# Substitutions in a minibinder against a Kurthia peptidase C39-like domain-containing protein

Target sequence, possibly a single domain of the protein: MIKLKAKSQYDASVNERYQSSACGPTAVEAILQHYLKQPVAINYLYKALGTTPIGLFTWRMIRRLKHLLGPNWQITRVTKQKALAAIDAGEPIALKFDRYFTPFFFKKARYNYHWTVLVNYAVEEGRLQLFVQDLGTRSRESRIEKIDYLDNAHALTFVHIKPLFKNI

Starting binder, 64 residues: MTAKQMFMIIIRINDMLMRAKQSGASKETVDMLKSMLKLSIRKLNEKAAAGDDKGDEAEAKSFQ

Predicted complex (target, then binder):
Amino acid sequence: MIKLKAKSQYDASVNERYQSSACGPTAVEAILQHYLKQPVAINYLYKALGTTPIGLFTWRMIRRLKHLLGPNWQITRVTKQKALAAIDAGEPIALKFDRYFTPFFFKKARYNYHWTVLVNYAVEEGRLQLFVQDLGTRSRESRIEKIDYLDNAHALTFVHIKPLFKNI
Amino acid sequence: MTAKQMFMIIIRINDMLMRAKQSGASKETVDMLKSMLKLSIRKLNEKAAAGDDKGDEAEAKSFQ
């Protein structure tokens, strides 16, 4: 199980104006902290990733991270199966819930538009369960939530962010 | 130095640290790189706390 030191998007260090739309930068910060072993300012990441008051678009996150992290990092949208393989390798996955831009917008999901971090999975009674770091609310800290994959699959996007090591 | 330049330096130092660990570099070398990484991140975080508050209004827009 991957253990993250994830902040709440409502942490006092996050500019109050950013807090309600900071789940993307906060998820990225948690993943970067996993690799860098130090926290990185969410206020910087909010701006650097091109976050807007409605949130952080997947394509913009990927484009901005490729520019910021350079060619020695992988930043790719991946399938569920590749995401689970990454978890087995100890590599956290940015996981977006999005009901807005799906033909199944009327179908419920755990979140309407929200970034989380996938940190574990298990099969329980024949059903895939995803364990995600929820990045908090105004009244609570970041915590791990259990998500049924099939109940949410229509809303999910998996983004793999990891360093690559090359001898140059 | 801009915040972007500071961030890119952090990433370069992290790359050096990961390569050093993979190649079996001495504890002294690895510890030096860890210290450089910590300092570089601290400087970025201090700049973000001091300066980005004033510039953030230009990027913030409310839809809801």

The site centred on a hydrophobic, largely helical surface formed by target L32, Y35, L36, Y44, L68 and L69. Target N72, W73, P163 and F165 lay nearby, as did the basic K47, R60, R63 and R64. The binder engaged this surface mainly through the first two of its three helices.

All structures and changes in binding described here were predicted, and none was measured. Each mutant was made from, and compared with, the best design so far, termed the working design.

## N14Y and Q64D

With N14Y and Q64D, the binder was expected to bind far more tightly. In helix 1, N14 had touched only target L36, whereas the tyrosine also reached Y35, W73 and P163. At the C terminus, where Q64 had no stable partner, aspartate formed a salt bridge with target R64. Broader nonpolar contact and charge pairing may each have contributed, and both substitutions were carried forward.

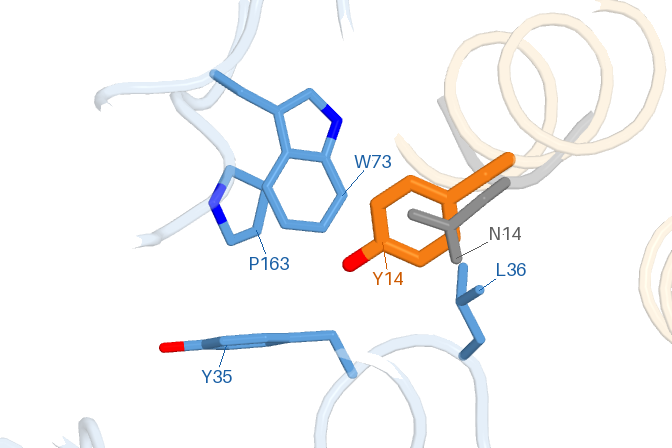
N14Y beside target Y35, L36, W73 and P163, with the old side chain gray, the new one orange and target residues blue. The close-ups each come from a single predicted structure, whose polar contacts are dashed; the description keeps to bonds found in a majority of the models.

## I11V and Y14M

On this prediction, I11V with Y14M would make binding much weaker. In helix 1, valine retained the isoleucine's contact with target L69, while methionine kept target L36 and W73 but lost Y35 and P163. The binder shifted, separating its K4 from target H67 and its F7 from target L32. The smaller or more flexible side chains may have filled the surface poorly. Neither was kept.

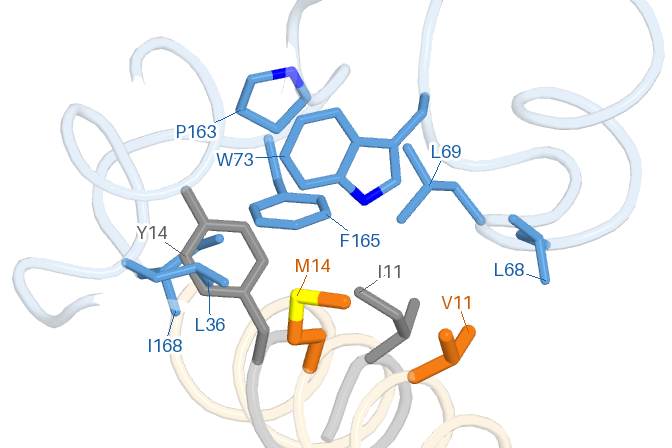
Y14M and I11V with target L36, L68, L69, W73, P163 and F165.

## A60L

In the A60L mutant, the binder's modelled hold on the target was essentially unchanged. A60 in helix 3 had made no lasting contact, and leucine only grazed target K47 and R64, probably burying too little surface to matter. The working design retained alanine.

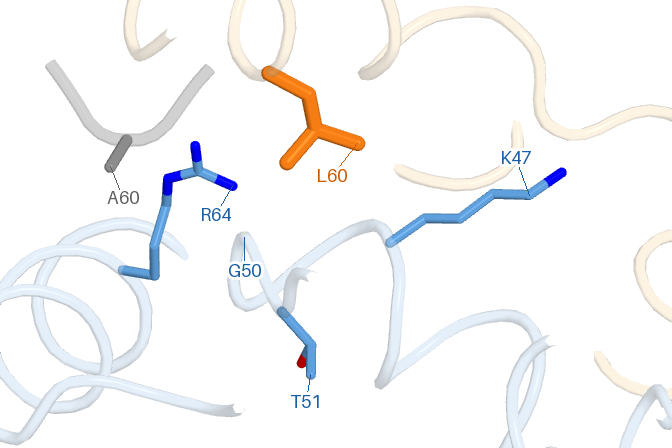
A60L near target K47, G50, T51 and R64, with the old binder superposed on the new pose.

## L37A and E57D

The L37A/E57D mutant was predicted to bind far less avidly than the working design and was set aside. L37 in helix 2 had only brushed target L36, as E57 in helix 3 had target K47. The mutant could not be placed reliably, and those marginal contacts did not explain so large a loss. An effect on the binder's own fold was one possibility.

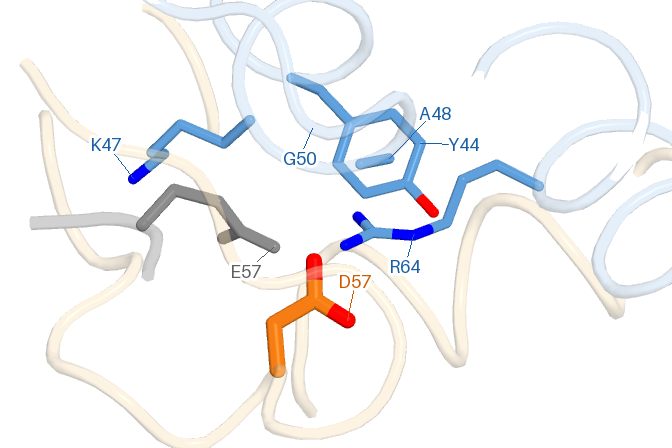
E57D near target Y44, K47, A48 and R64, with the mutant superposed on the earlier pose.

## K4T

According to the model, K4T likely enhanced binding. Near the start of helix 1, lysine had packed against and hydrogen-bonded to target H67; threonine made both kinds of contact with target Y44 instead. Binder M8 and A60 gained contacts with target L68 and A48, respectively, and binder D64 gained a backbone hydrogen bond with target R63. The short hydroxyl-bearing side chain may have let the binder settle closer. K4T was carried forward.

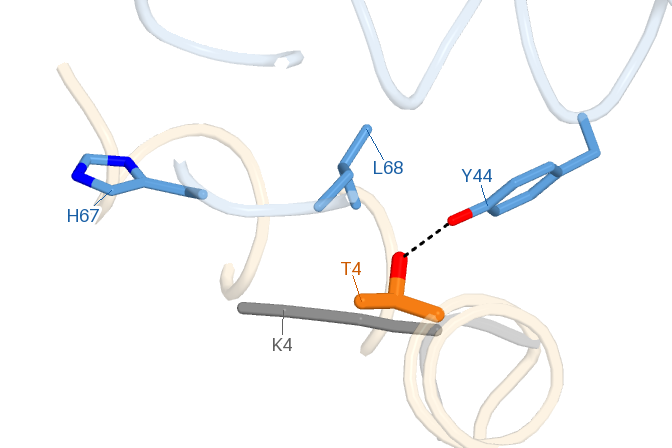
K4T with target Y44, H67 and L68.

## A48V

With A48V, the binder was expected to bind about as tightly as before. The helix 2 alanine had skimmed target A41 and Y44, and valine rested against both as well as N43. The added contact brought no evident benefit, and valine was not adopted.

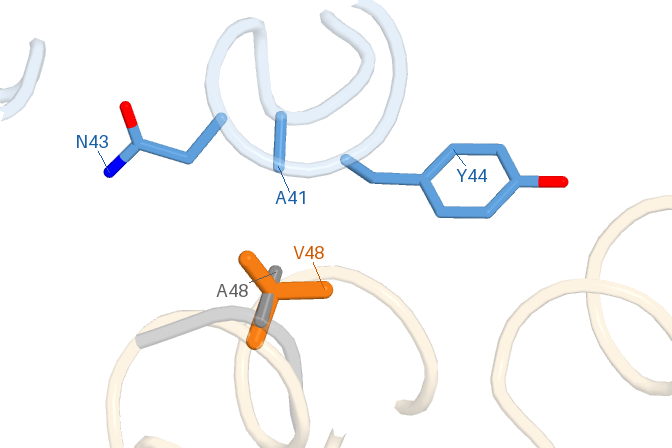
A48V with target A41, N43 and Y44.

## I10V

On this prediction, I10V would leave binding much the same. Both residues made only glancing contact from helix 1 to target L36, suggesting that the extra carbon of isoleucine contributed little. I10 remained in place.

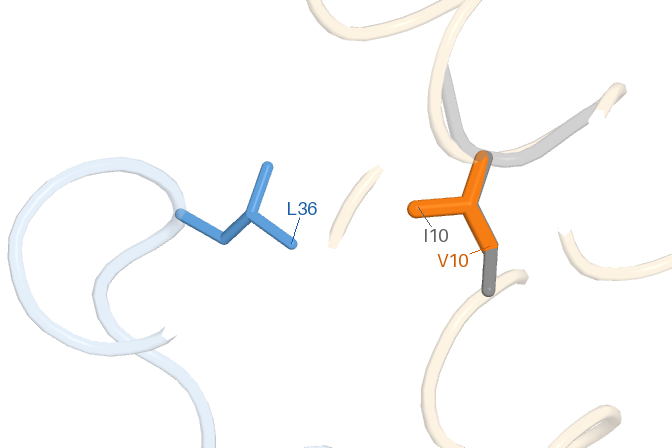
I10V beside target L36.

## I41H

In the I41H mutant, the computed hold on the target was much weaker. Histidine in helix 2 still met target L36 and Q38, as isoleucine had. Binder I11 gained contact with target L36, but binder N45 no longer lay against target V40 and A41. A flat, polar ring probably suited this leucine-facing position less well than a branched aliphatic group. The substitution was rejected.

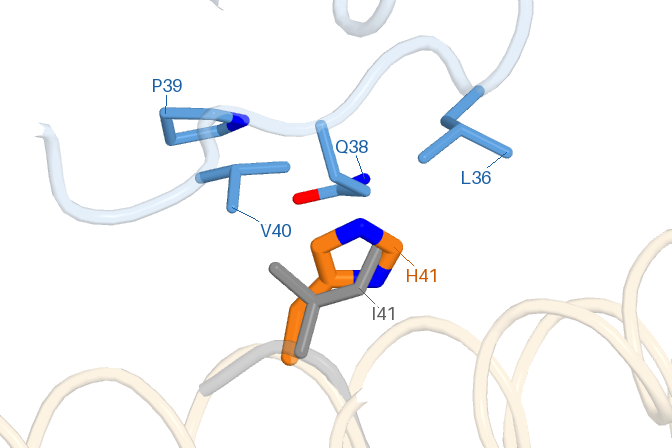
I41H with target L36, Q38, P39 and V40.

## F7I and E57T

The F7I/E57T mutant was predicted to bind far less avidly than the working design. F7 in helix 1 had nestled among target L32, Y44, L68 and L69; isoleucine gained L45 but lost L32 and L69. The binder moved, and its T4 lost the hydrogen bond to target Y44. Neither residue at binder position 57 made a persistent contact, so loss of the ring was the likelier cause, although it was not isolated. Both substitutions were discarded.

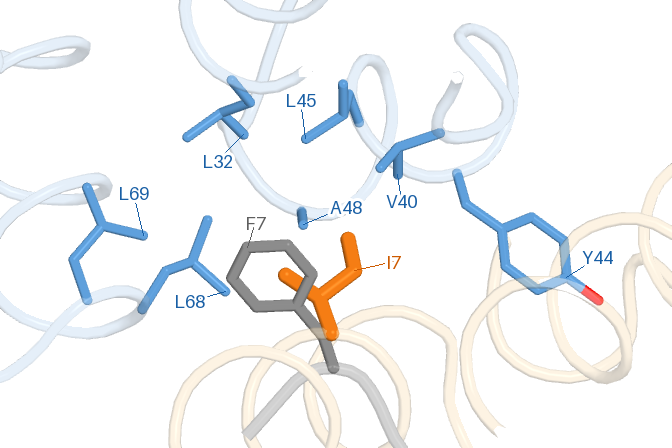
F7I among target L32, Y44, L45, L68 and L69.

## I11M

According to the model, I11M likely had little effect on binding. Methionine preserved the helix 1 contact with target L69 and extended to W73. Binder D15 gained packing against target N72, while binder M8 lost target L68. These changes may have offset one another, and I11 was retained.

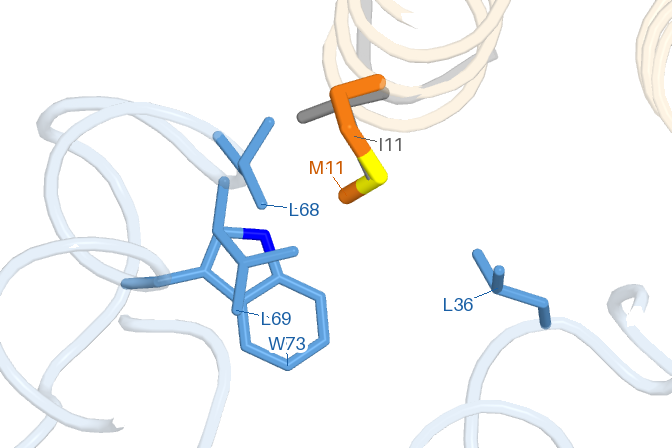
I11M with target L36, L68, L69 and W73.

## M8L

With M8L, the binder was expected to bind roughly as tightly as the working design. Both side chains reached from helix 1 to target L68, which apparently accepted either nonpolar partner. The working design kept methionine.

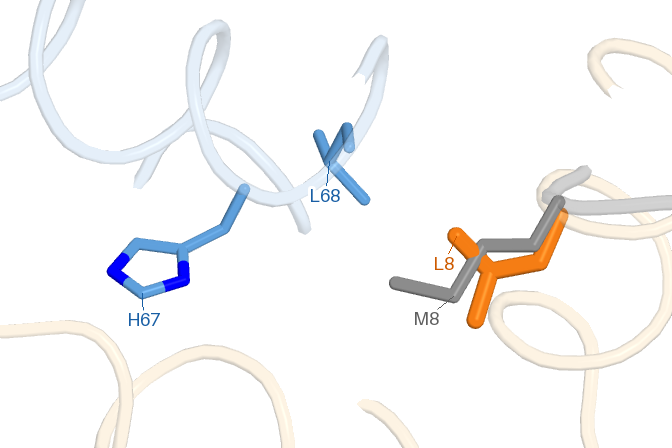
M8L beside target H67 and L68.

## F7Y

On this prediction, F7Y would make binding much weaker. Phenylalanine had contacted target L32, Y44, L68 and L69, whereas the tyrosine mutant had no dependable binding mode. The only addition was a hydroxyl, which probably lacked room or a hydrogen-bonding partner in this nonpolar pocket. F7 was retained.

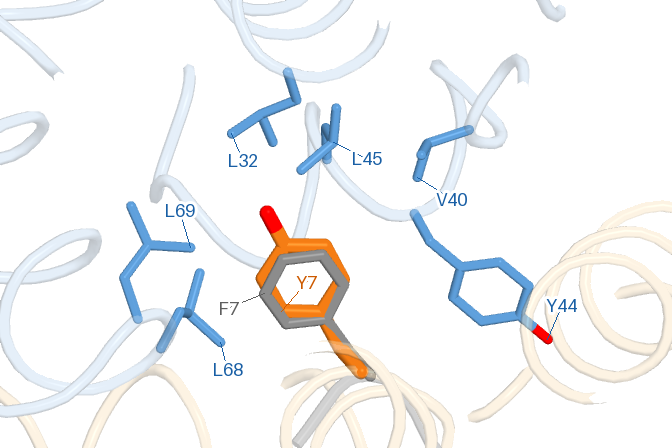
F7Y among target L32, V40, Y44, L45, L68 and L69.

## Y14H and R19K

In the Y14H/R19K mutant, the modelled hold on the target was about the same. Histidine lost target Y35 but kept L36, W73 and P163, suggesting that a smaller ring could do much of the tyrosine's work. Further along helix 1, lysine lay against target F165 as arginine had. Neither substitution was carried forward.

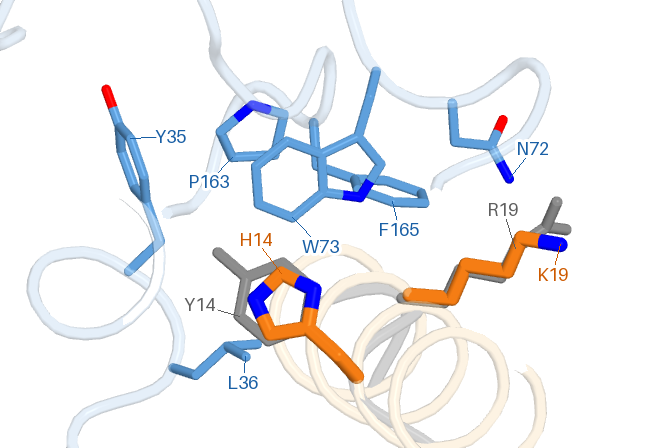
Y14H and R19K with target Y35, L36, N72, W73, P163 and F165.

## A60L in the K4T background

This A60L mutant was predicted to bind more avidly than the working design. Like alanine, leucine contacted target A48 and made a backbone hydrogen bond with target R64. Binder D15 gained packing against target N72, and binder D53 a backbone hydrogen bond with target K47. The same substitution had been neutral before K4T brought position 60 into contact, so the larger nonpolar side chain may have helped only once helix 3 was seated. A60L was carried forward.

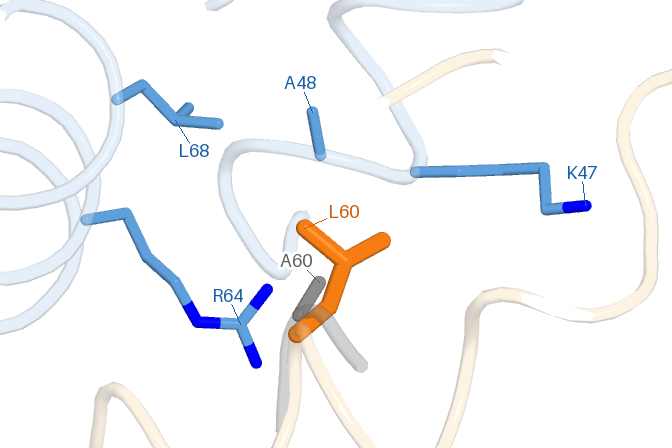
A60L with target K47, A48, R64 and L68.

## K61L

According to the model, K61L likely made no real difference to binding. The helix 3 lysine had scarcely reached target R64, and leucine only brushed R60 and R64, although binder L60 gained contact with target K47. The position appeared peripheral, and lysine was kept.

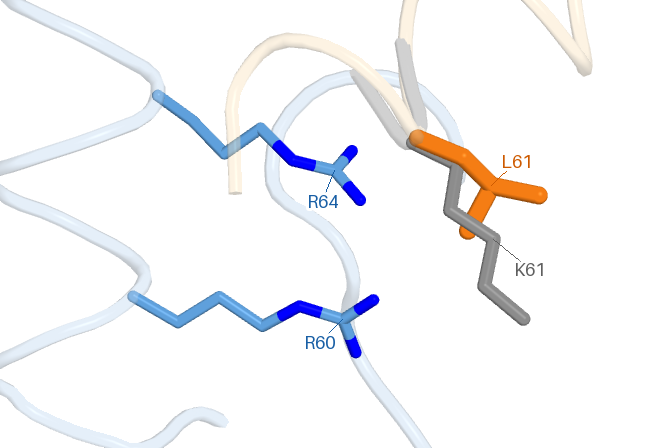
K61L near target R60 and R64.

## F7D

With F7D, the binder was expected to bind far less tightly. F7 had been surrounded by target L32, V40, Y44, L68 and L69, and no reliable complex emerged with aspartate. A short, charged side chain would presumably leave this pocket unfilled and be costly to remove from water. The substitution was rejected.

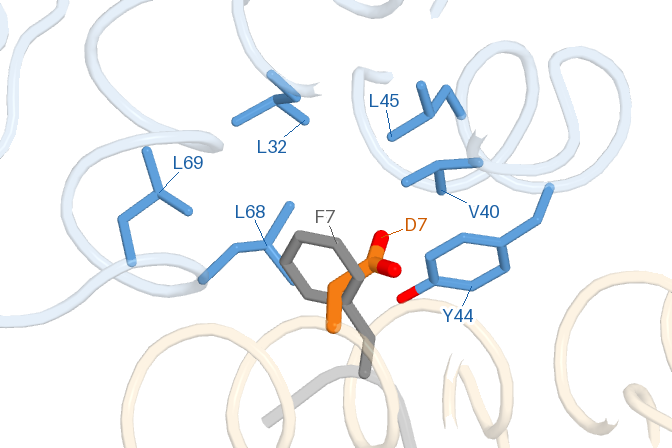
F7D among target L32, V40, Y44, L68 and L69, with the mutant superposed on the earlier pose.

## K61E

On this prediction, K61E would leave binding largely unaltered. Glutamate, like lysine, only grazed target R64, and binder D15 lost its packing against target N72. Despite the complementary charge, no salt bridge appeared, and the substitution was not adopted.

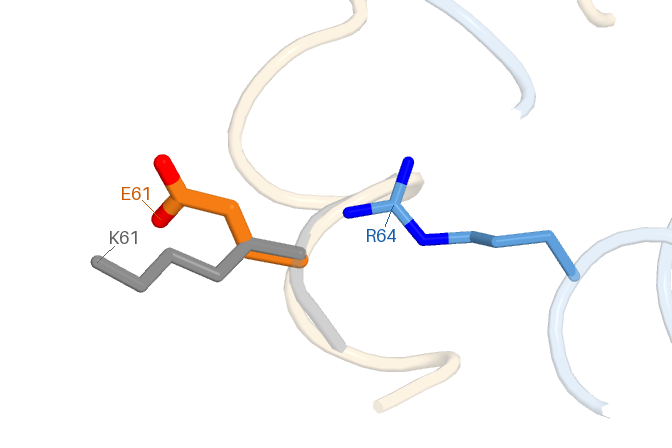
K61E near target R64.

## F7Y and D64Y

In the F7Y/D64Y mutant, the computed hold on the target was much weaker. F7 had filled the nonpolar pocket, and binder D64 had formed salt bridges with target R60 and R64, which tyrosine cannot make. The mutant's placement was uncertain. Because F7Y alone had already caused a large predicted loss, the cost of D64Y could not be judged. Neither was kept.

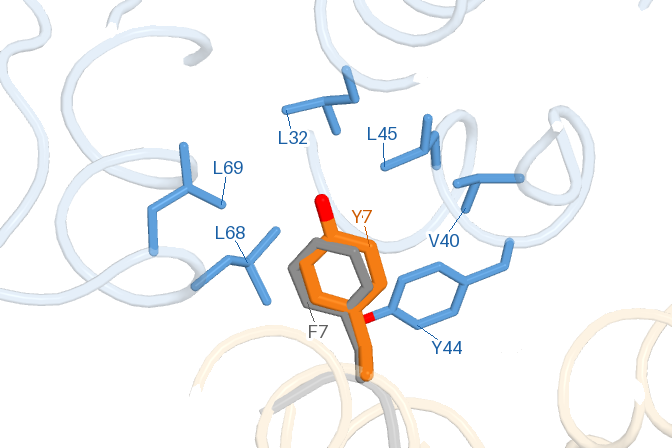
F7Y with target L32, V40, Y44, L45, L68 and L69.

## The design carrying K4T, N14Y, A60L and Q64D

The best design overall combined these four substitutions. Its interface was modelled with confidence, and it was predicted to bind far more tightly than the starting binder.

Final sequence: MTATQMFMIIIRIYDMLMRAKQSGASKETVDMLKSMLKLSIRKLNEKAAAGDDKGDEAELKSFD

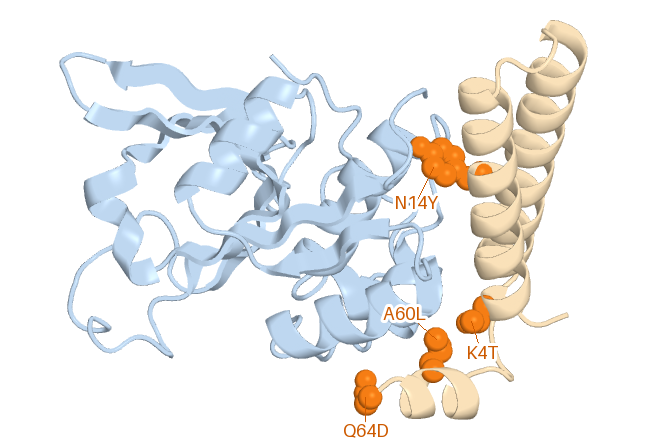
The whole final complex, with the target pale blue, the binder pale orange and side chains that differ from the start as orange spheres.

## What the predictions favored

At the core, the predictions favored phenylalanine at binder position 7, among target L32, V40, Y44, L68 and L69, and isoleucine over histidine at position 41, against target L36 and Q38. A ring at position 14 reaching target L36, W73 and P163 also appeared preferable, although that position was never varied alone.

Around this core, they favored threonine at position 4, hydrogen-bonded to target Y44, and, with that threonine present, leucine at position 60 against target A48. Aspartate at position 64 complemented target R60 and R64, though its separate contribution was unresolved. Binder positions 8, 10, 11 and 48 tolerated modest nonpolar exchanges, and position 61 accepted either charge or none.

The predictions argued against a hydroxyl or a negative charge at position 7 and a polar ring at position 41. They also disfavored the pairs F7I/E57T, I11V/Y14M and L37A/E57D, the last a caution that residues with little target contact were not always free to change.